# Editing an antibody Fv against a YopX domain protein

The target is a YopX protein domain-containing protein from Calditrichota.

Target sequence (residues cited without a prefix): MKHTFLYQEGVWKANGIFSDENRQDIEVNGQMDIRHVKNSWIAESFLEMQLKEPVQIMNRYQIDVPETEQPFLSWTALNMALGPTKGHFVVVGDTIFSLFQTSDGQRGSESFRKIDDQHYHNKGFLIENDKVVSCWEIGWKKNNAE

Starting Fv (heavy chain H: and light chain L:, each numbered sequentially): VH: QVQLQESGPGLVAPSQSLSITCTVSGFSLTDYMVNWVRQPPGKGLEWLGMILLSGSTSYNSALKSRLSISKDNSKSQVFLKMNSLHTDDTARYYCARLLGSDGGYWGQGTTLTVSS VL: DIVLTQSPASLSASVGETVTITCRASGNILLFLAWYQQKQGKSPQLLVYYASALADGVPSRFSGSGSGTQYSLKINSLQPEDFGSYYCQHDSDLSWTFGGGTKLEIK

In silico complex, binder last:
């Protein structure tokens, strides 16, 4: 399976739903910019949670891309809401899986399932102390340049 | 082609308010964030704030109480307002796109002098 | 907030020399660092983004490097048009910040 999300440079628009322990569903909109530099892929996202007072979340990834092919890609991120995070991307067929943890010991997982070259479905969750702290379902659509 | 152009009053008295307009072309304000940056004479660059695609804003914490940024997507305009001006607010004011590979576009800047 | 400390604050050099300007961040910024050039009387121009990627039209004598908290801009074989001021820039938590600047003057 040839992937486009993360594997190609570009801008992706986000539309979806986020749920935390205190709320049913919150609309999420935003974007992610993906660029490739020497030995790394860089992703930067700005997501806005549509609360009565909207809340913006910025997340920035450095994804290490080794010269030799590996079964996974290691990454480090600075997440405005979660603080430092780190994890791995693993490709299985049409899906990019992610397993990650925060510096505070929370753990999470997400999937990016390819619909076509311009559309991915993203589902994820975060767990702490045997509780689901949050979960999300986001559609990602690749934007055309300019 | 991407362009940003600032227009403002030039000279303003202390304690008054500043209003500067940034007019953009070659891109949509629904697709790109815009930042405001100033530069006092002979000094470095100071970030003032920005407006996101949605119209939400973020400000330099030291200046937040005096700043307001807004936009009109249909007119391709971004507005900077600053209240309670001091002589220290004398600077060249820029609007700019600063994000990643799609950044690095600056207006010419407009000079504000705060003087009695 | 992240603080960027540039050094040196000023630098004198001759055409043909190689110079290096540094930018130290108060915390890990994961390659999210840009370099701008500002010639006297002009708006800043983007040179480098994401620590090491050259902006379109920037000569290859410019190079950026670094990781974590330490970043550098190197200018090989200085040309007369390279004199001016240089700023590093970072964004985090919906806050943009600039380094204090480095003035590069002809010796």
């Amino acid at each position: 399976m040839k992937h486009t999300f993360l594997y190609q440079e570009g801008v992706w628009k986000a539309n979806g739903i986020f749920s935390d322990e205190n709320r049913q569903d919150i609309e999420v909109n935003g974007q992610m910019d993906i660029r490739h530099v020497k030995n790394s892929w860089i992703a930067e996202s700005f997501l806005e949670m549509q609360l009565k007072e909207p809340v913006q979340i910025m997340n920035r990834y450095q994804i290490d891309v080794p010269e030799t092919e590996q079964p996974f890609l290691s990454w480090t991120a600075l997440n405005m809401a979660l603080g430092p995070t780190k994890g791995h991307f693993v490709v299985v067929g049409d899906t990019i899986f992610s397993l990650f943890q925060t510096s505070d010991g929370q753990r999470g997982s997400e999937s990016f399932r390819k619909i076509d070259d311009q559309h991915y479905h993203n589902k994820g969750f975060l767990i702490e102390n045997d509780k689901v702290v949050s979960c999300w379902e986001i559609g990602w659509k690749k934007n055309n340049a300019e | 082609q991407v362009q940003l152009q600032e227009s403002g009053p030039g000279l303003v008295a202390p304690s008054q308010s500043l209003s500067i307009t940034c007019t953009v072309s070659g891109f949509s304000l629904t697709d790109y964030m815009v930042n405001w940056v100033r530069q006092p004479p002979g000094k470095g660059l100071e970030w003032l704030g920005m407006i996101l695609l949605s119209g939400s804003t973020s400000y330099n914490s030291a200046l937040k109480s005096r700043l307001s940024i807004s936009k009109d997507n249909s007119k391709s305009q971004v507005f900077l307002k600053m209240n309670s001006l001091h002589t220290d607010d004398t600077a060249r004011y820029y609007c700019a796109r600063l994000l990643g590979s799609d950044g690095g576009y600056w207006g010419q800047g407009t000079t504000l002098t705060v003087s009695s | 907030d992240i603080v960027l400390t540039q050094s040196p604050a000023s630098l004198s050099a001759s055409v043909g020399e190689t110079v290096t300007i540094t930018c130290r961040a108060s915390g890990n910024i994961l390659l999210f660092l840009a370099w701008y050039q500002q010639k006297q009387g002009k708006s800043p121009q983007l040179l480098v983004y994401y620590a090491s990627a050259l902006a379109d039209g920037v000569p290859s004598r410019f190079s950026g490097s670094g990781s974590g908290t330490q970043y550098s801009l190197k200018i090989n074989s200085l040309q007369p048009e390279d004199f001016g001021s240089y700023y590093c820039q970072h964004d985090s938590d919906l806050s943009w910040t600039f380094g204090g600047g480095t003035k590069l003057e002809i010796k």

Every structure and every effect on binding described here is a computed prediction, not a measurement.

## Variant 1: L:N28->M / L:F32->W / L:Y50->W

The starting design is the first reference. In CDR-L1, L:N28 grazes L78, while L:F32 packs against I42, E44 and R60. In CDR-L2, L:Y50 hydrogen-bonds to D33 and lies against R35, V37 and I42.

The three edits together are predicted to weaken binding greatly, and the reference stays. No reliable binding mode emerges. Two tryptophans may be too bulky for neighboring sites around I42, although no edit can be blamed individually.

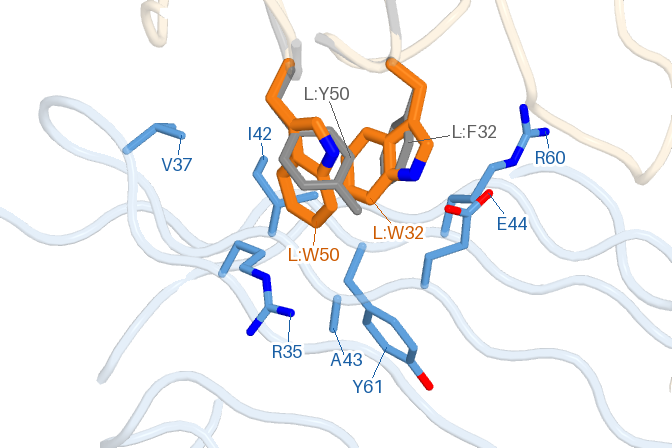
L:Y50->W and L:F32->W, overlaid on the reference pose near R35, I42, E44 and R60, with old side chains gray, new ones orange and target residues blue. Only one of the repeated predictions is pictured each time, with dashes for its possible hydrogen bonds; the discussion ignores those that don't recur across predictions.

## Variant 2: H:T30->F / L:Y50->G / L:D91->Y

H:T30, in CDR-H1, only brushes K13, whereas L:Y50 contacts D33, R35, V37 and I42. L:D91, in CDR-L3, makes a backbone hydrogen bond to R60 and holds its negative charge near that of E44.

A large weakening of binding is predicted, so the edits are dropped. The Fv cannot be placed with confidence. Glycine removes the whole tyrosine side chain, and the new rings elsewhere may crowd the interface; either could contribute.

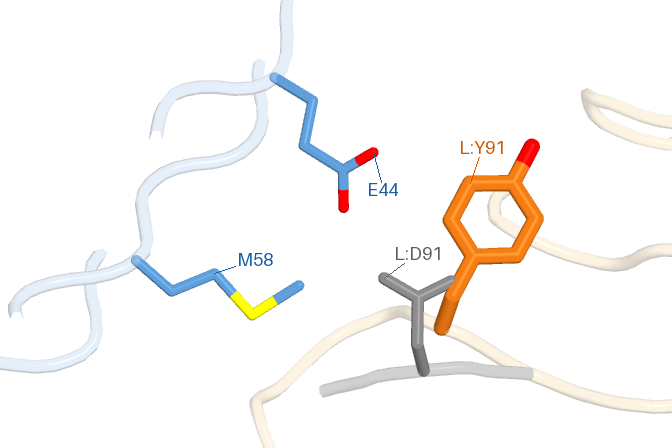
L:D91->Y, overlaid on the reference pose beside E44 and M58.

## Variant 3: H:D102->A / L:L30->T

H:D102, in CDR-H3, forms a salt bridge with R35 but also lies near the like-charged D33. L:L30, in CDR-L1, rests on the strand residues T76, A77 and L78.

This pair is predicted to weaken binding sharply and is not kept. The modelled complex is too uncertain to show new contacts. Alanine cannot form the salt bridge, and threonine offers less nonpolar surface than leucine, but their effects are not separated here.

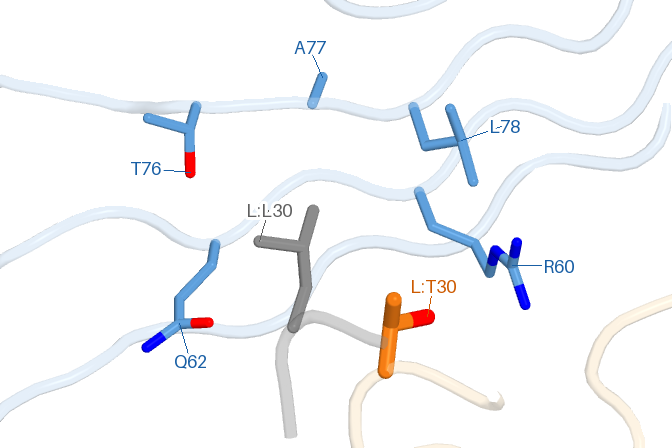
L:L30->T, with R60, Q62, T76, A77 and L78.

## Variant 4: H:M33->L / L:D91->S

H:M33, in CDR-H1, packs on F46. L:D91 sits near E44 and bonds to R60 through the backbone.

The variant is predicted to weaken binding, leaving the reference unchanged. H:L33 still meets F46, which H:L52 now touches too, and L:S91 keeps the backbone bond without the charge repulsion. However, L:Y50 loses its hydrogen bond to D33, L:D93 its packing on M80, and L:L94 its contact with Q56. These scattered losses suggest a shift in fit that outweighs any electrostatic relief.

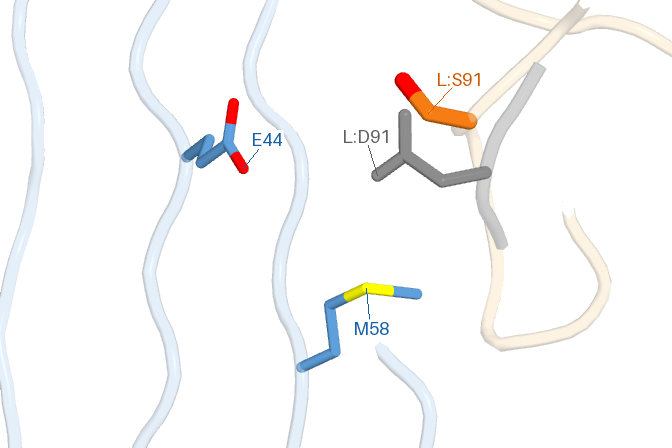
L:D91->S, with E44 and M58.

## Variant 5: H:S101->A / L:F32->Y / L:Y50->E

H:S101, in CDR-H3, touches and hydrogen-bonds to R35. L:F32 covers I42, E44 and R60, and L:Y50 spans D33, R35, V37 and I42.

Together these edits are predicted to weaken binding severely, and all are discarded. There is no dependable pose to inspect. One plausible problem is that glutamate replaces an aromatic ring with a negative charge near D33 and E44, though the other edits may also matter.

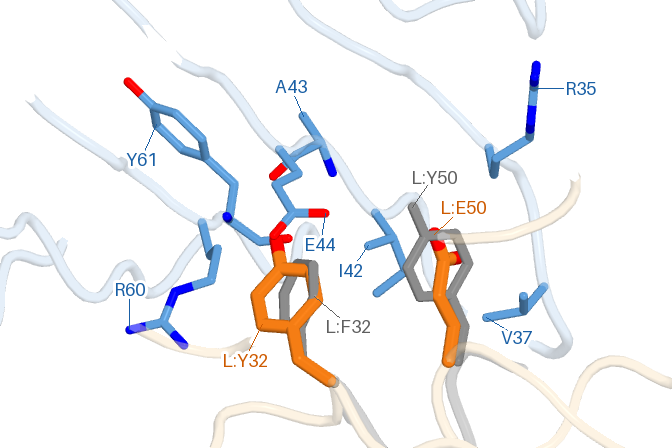
L:F32->Y and L:Y50->E, overlaid on the reference pose near R35, V37, I42, E44 and R60.

## Variant 6: H:L52->W

H:L52, in CDR-H2, packs against the strand residue Q56.

This single edit is predicted to strengthen binding, and the variant becomes the reference. Tryptophan retains Q56 and extends to F46, L47 and E48. Its broad indole ring probably helps by covering strand surface that leucine cannot reach, including the aromatic side chain of F46.

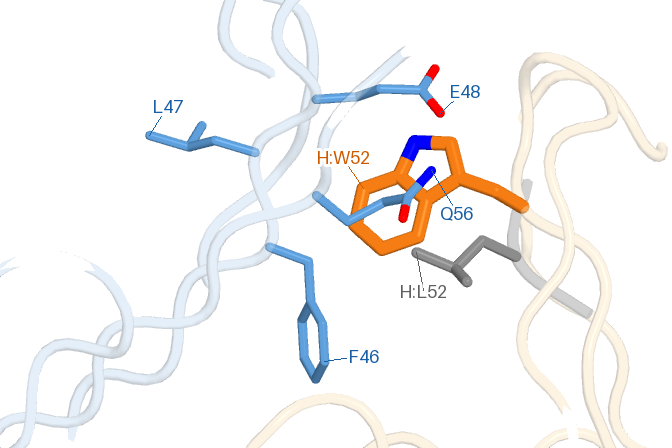
H:L52->W, with F46, L47, E48 and Q56.

## Variant 7: H:M33->F / L:L31->I

H:M33 lies against F46, and L:L31, in CDR-L1, against I42 and Q62.

The pair is predicted to strengthen binding, so both edits join H:W52 in the reference. Each new residue keeps its predecessor's partners. L:Y50 loses its hydrogen bond to D33 but packs on V37 and E44, while H:D102 sits close to D33. Ring-to-ring packing on F46 or a snugger fit of isoleucine could explain the gain, but neither edit is tested alone.

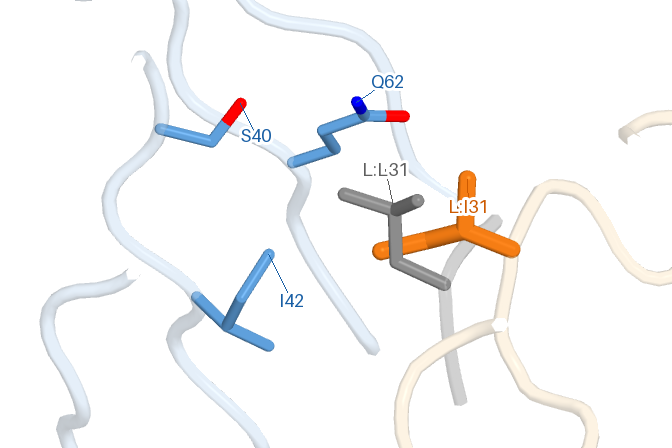
L:L31->I, with S40, I42 and Q62.

## Variant 8: L:D93->N

In the current reference, L:D93 of CDR-L3 makes only glancing contact with the loop residue M80.

The edit is predicted to strengthen binding and is carried forward. Asparagine packs on M80, and L:L30 gains contact with T76. Because the two side chains are similar in size, charge is the likely difference: a neutral amide costs less than a carboxylate to shield from water against methionine.

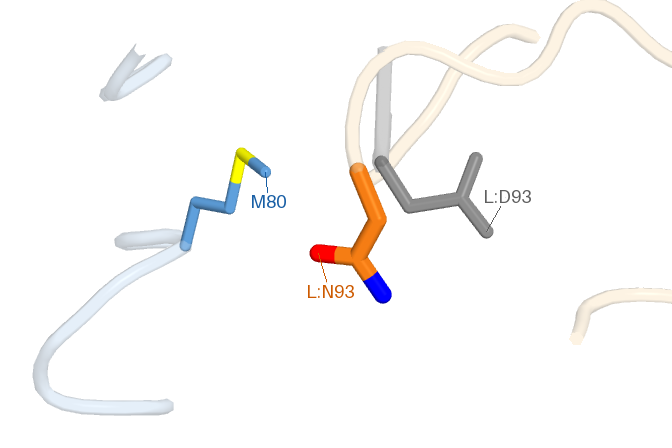
L:D93->N, beside M80.

## Variant 9: H:F33->W / L:F32->Q / L:N93->Y

H:F33 contacts F46, L:F32 contacts I42, E44 and R60, and L:N93 contacts M80.

The combination is predicted to weaken binding by a wide margin, and the reference holds. No convincing arrangement of the complex is found. Glutamine gives up a flat nonpolar surface while the other two edits add bulk, so both lost packing and crowding are possible causes.

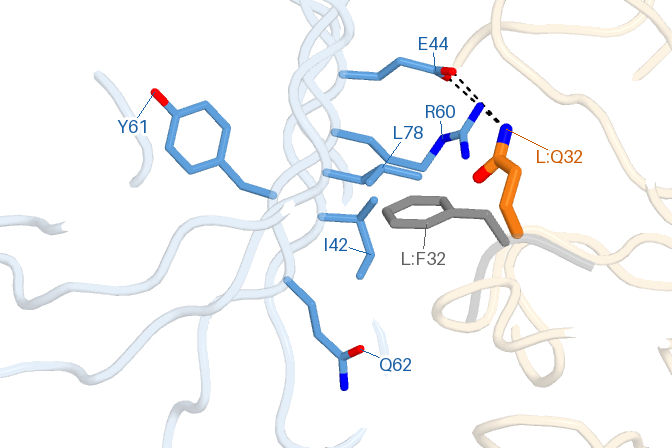
L:F32->Q, with I42, E44, R60, Q62 and L78.

## Variant 10: L:L30->Y

L:L30 packs along T76, A77 and L78.

Tyrosine here is predicted to weaken binding, so leucine stays. The ring keeps only L78, and neighboring L:I31 loses Q62. On the heavy chain, H:D31 gains packing and a backbone hydrogen bond with N143, and H:Y32 reaches V11, but these evidently do not compensate. The site appears to suit leucine's branched shape better than a long, rigid ring.

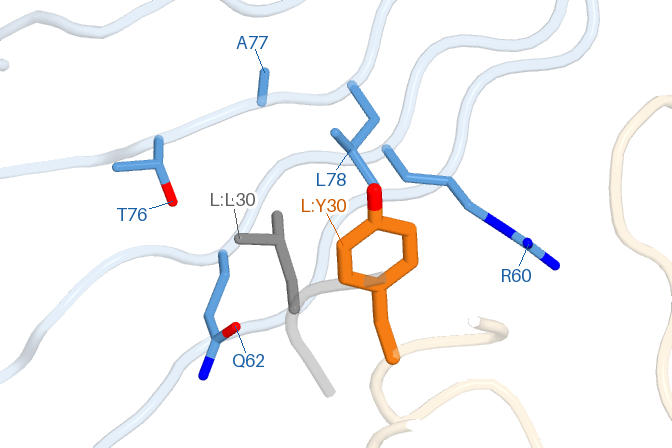
L:L30->Y, with R60, Q62, T76, A77 and L78.

## Variant 11: H:F33->L / L:L30->G / L:Y50->I

H:F33 rests on F46 and L:L30 on T76, A77 and L78. L:Y50 now packs against R35, I42 and E44 and hydrogen-bonds to E44.

These edits are predicted to weaken binding drastically, and none is retained. The position of the Fv becomes uncertain. All three side chains shrink and the tyrosine hydroxyl disappears, which probably removes support from several parts of the interface at once.

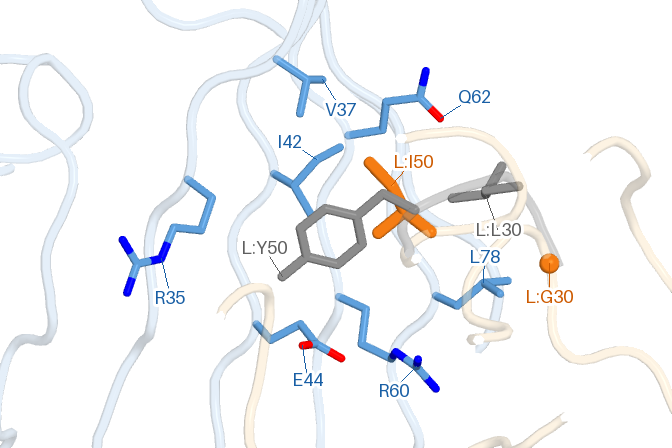
L:Y50->I and L:L30->G, with R35, V37, I42, E44, Q62 and L78.

## Variant 12: H:D102->S

H:D102 remains near the like-charged D33, and in this reference it no longer bridges to R35.

The edit is predicted to leave binding essentially unchanged, so the reference keeps aspartate. Serine just skims D33. Removing the charge brings no clear benefit, perhaps because water already screens the repulsion.

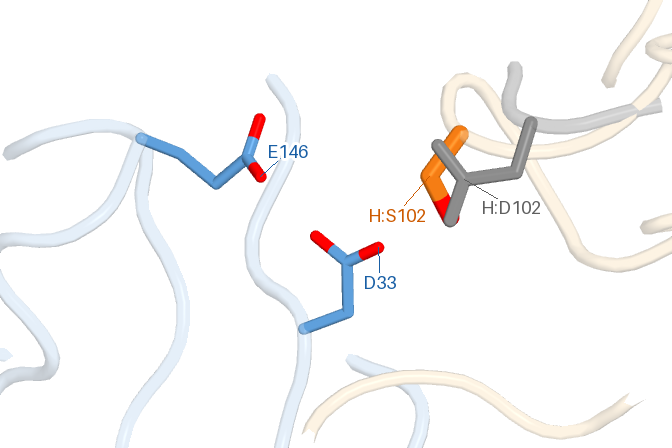
H:D102->S, with D33 and E146.

## Variant 13: H:Y32->F

H:Y32, in CDR-H1, hydrogen-bonds to E146, the target's last residue.

Predicted binding is about the same, and the edit is not adopted. Phenylalanine lacks the hydroxyl and packs against E146 instead. A hydrogen bond to a chain end, which is often mobile and well hydrated, may be worth little more than this simple contact.

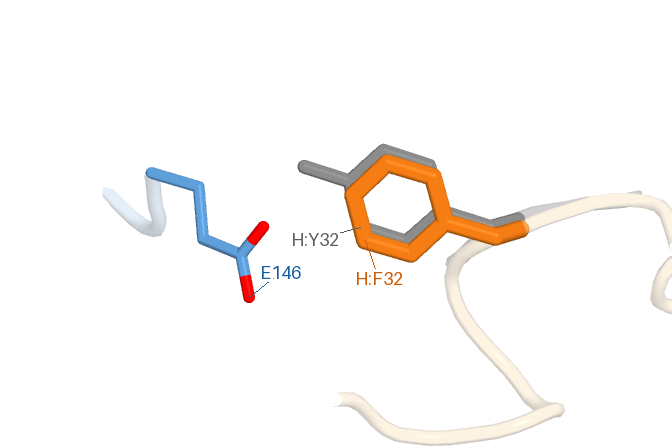
H:Y32->F, beside E146.

## Variant 14: H:T57->A / H:L99->R / L:S95->P

H:L99, in CDR-H3, packs on F46. Neither H:T57 in CDR-H2 nor L:S95 in CDR-L3 touches the target consistently.

The three edits are predicted to strengthen binding, and all enter the reference. H:R99 keeps the F46 contact and adds salt bridges to D33 and E44. H:A57 barely reaches Q56, and L:P95 makes no lasting contact. Elsewhere, H:M50 and H:W52 gain packing on M58 and L:L30 on Q62, while H:D31 loses its salt bridge to K13 and L:L94 leaves Q56.

Arginine is the likeliest contributor, since its hydrocarbon stem can pack like leucine while its charged tip meets the acidic residues. The other edits may still help, for example if proline stiffens CDR-L3.

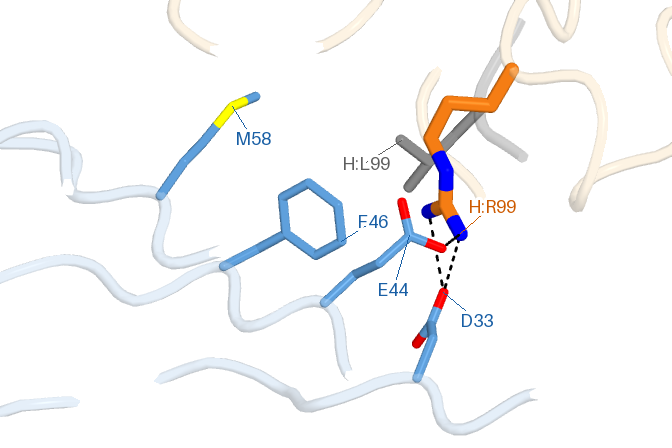
H:L99->R, with D33, E44, F46 and M58.

## Variant 15: H:R99->Y

H:R99 bridges D33 and E44 while lying against F46.

Replacing it is predicted to weaken binding, so arginine remains. Tyrosine packs on E44 and M58 but loses the salt bridges and the F46 contact. H:M50 also loses M58, although H:D31 regains its salt bridge to K13. This isolated edit supports the inference that the acidic site prefers a positive charge to a neutral ring.

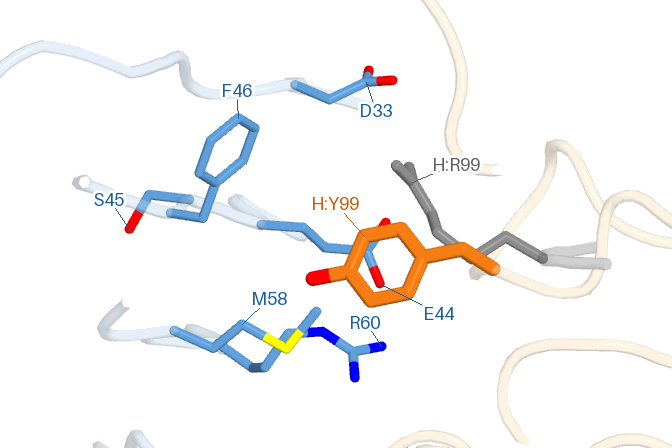
H:R99->Y, with D33, E44, F46, M58 and R60.

## The resulting design

Variant 14 is the best design overall, with a confidently modelled interface and far stronger predicted binding than the start. It carries H:M33->F / H:L52->W / H:T57->A / H:L99->R / L:L31->I / L:D93->N / L:S95->P.

Final Fv: VH: QVQLQESGPGLVAPSQSLSITCTVSGFSLTDYFVNWVRQPPGKGLEWLGMIWLSGSASYNSALKSRLSISKDNSKSQVFLKMNSLHTDDTARYYCARLRGSDGGYWGQGTTLTVSS VL: DIVLTQSPASLSASVGETVTITCRASGNILIFLAWYQQKQGKSPQLLVYYASALADGVPSRFSGSGSGTQYSLKINSLQPEDFGSYYCQHDSNLPWTFGGGTKLEIK

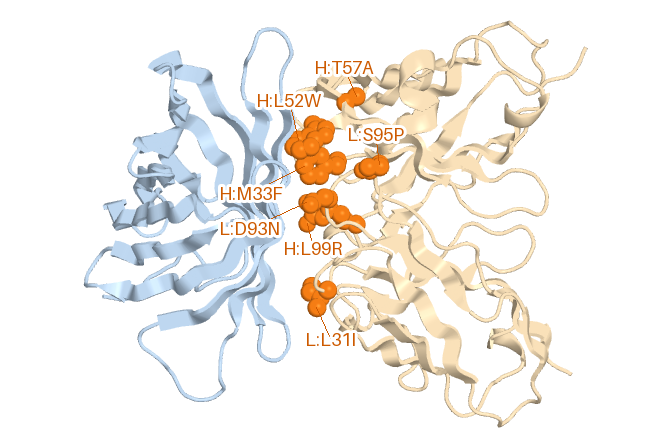
The whole final complex, with the target pale blue, the binder pale orange and side chains that differ from the start shown as orange spheres.

## What this target wants from a binder

The predictions favor broad nonpolar coverage of the target's strands, combined with a well-placed positive charge. Around F46, Q56 and M58, tryptophan is favored at H:52, supported by H:F33, H:M50, L:L94 and L:W96. Arginine at H:99 pairs with D33 and E44 while packing on F46. H:S54 and H:S56 supply hydrogen bonds to E48, and H:S101 to R35 and E44.

On the light chain, the favored design has aromatic L:F32 and L:Y50 over I42 and E44, branched aliphatic L:L30 and L:I31 along the surface from I42 through Q62 to L78, and a neutral amide at L:93 against M80. L:D91 bonds to R60 and ends up in a salt bridge with it, so its nearness to E44 is not reason enough to remove it.

The predictions argue against tyrosine at L:30 or H:99 and against aspartate beside M80. Every variant that replaces L:F32 or L:Y50 is predicted to bind far more weakly, though always with other edits present, so keeping both is a precaution. Removing the charge at H:102 or the hydroxyl at H:32 makes little predicted difference. The favored edits mostly preserve an existing contact while extending its packing or matching the charge around it.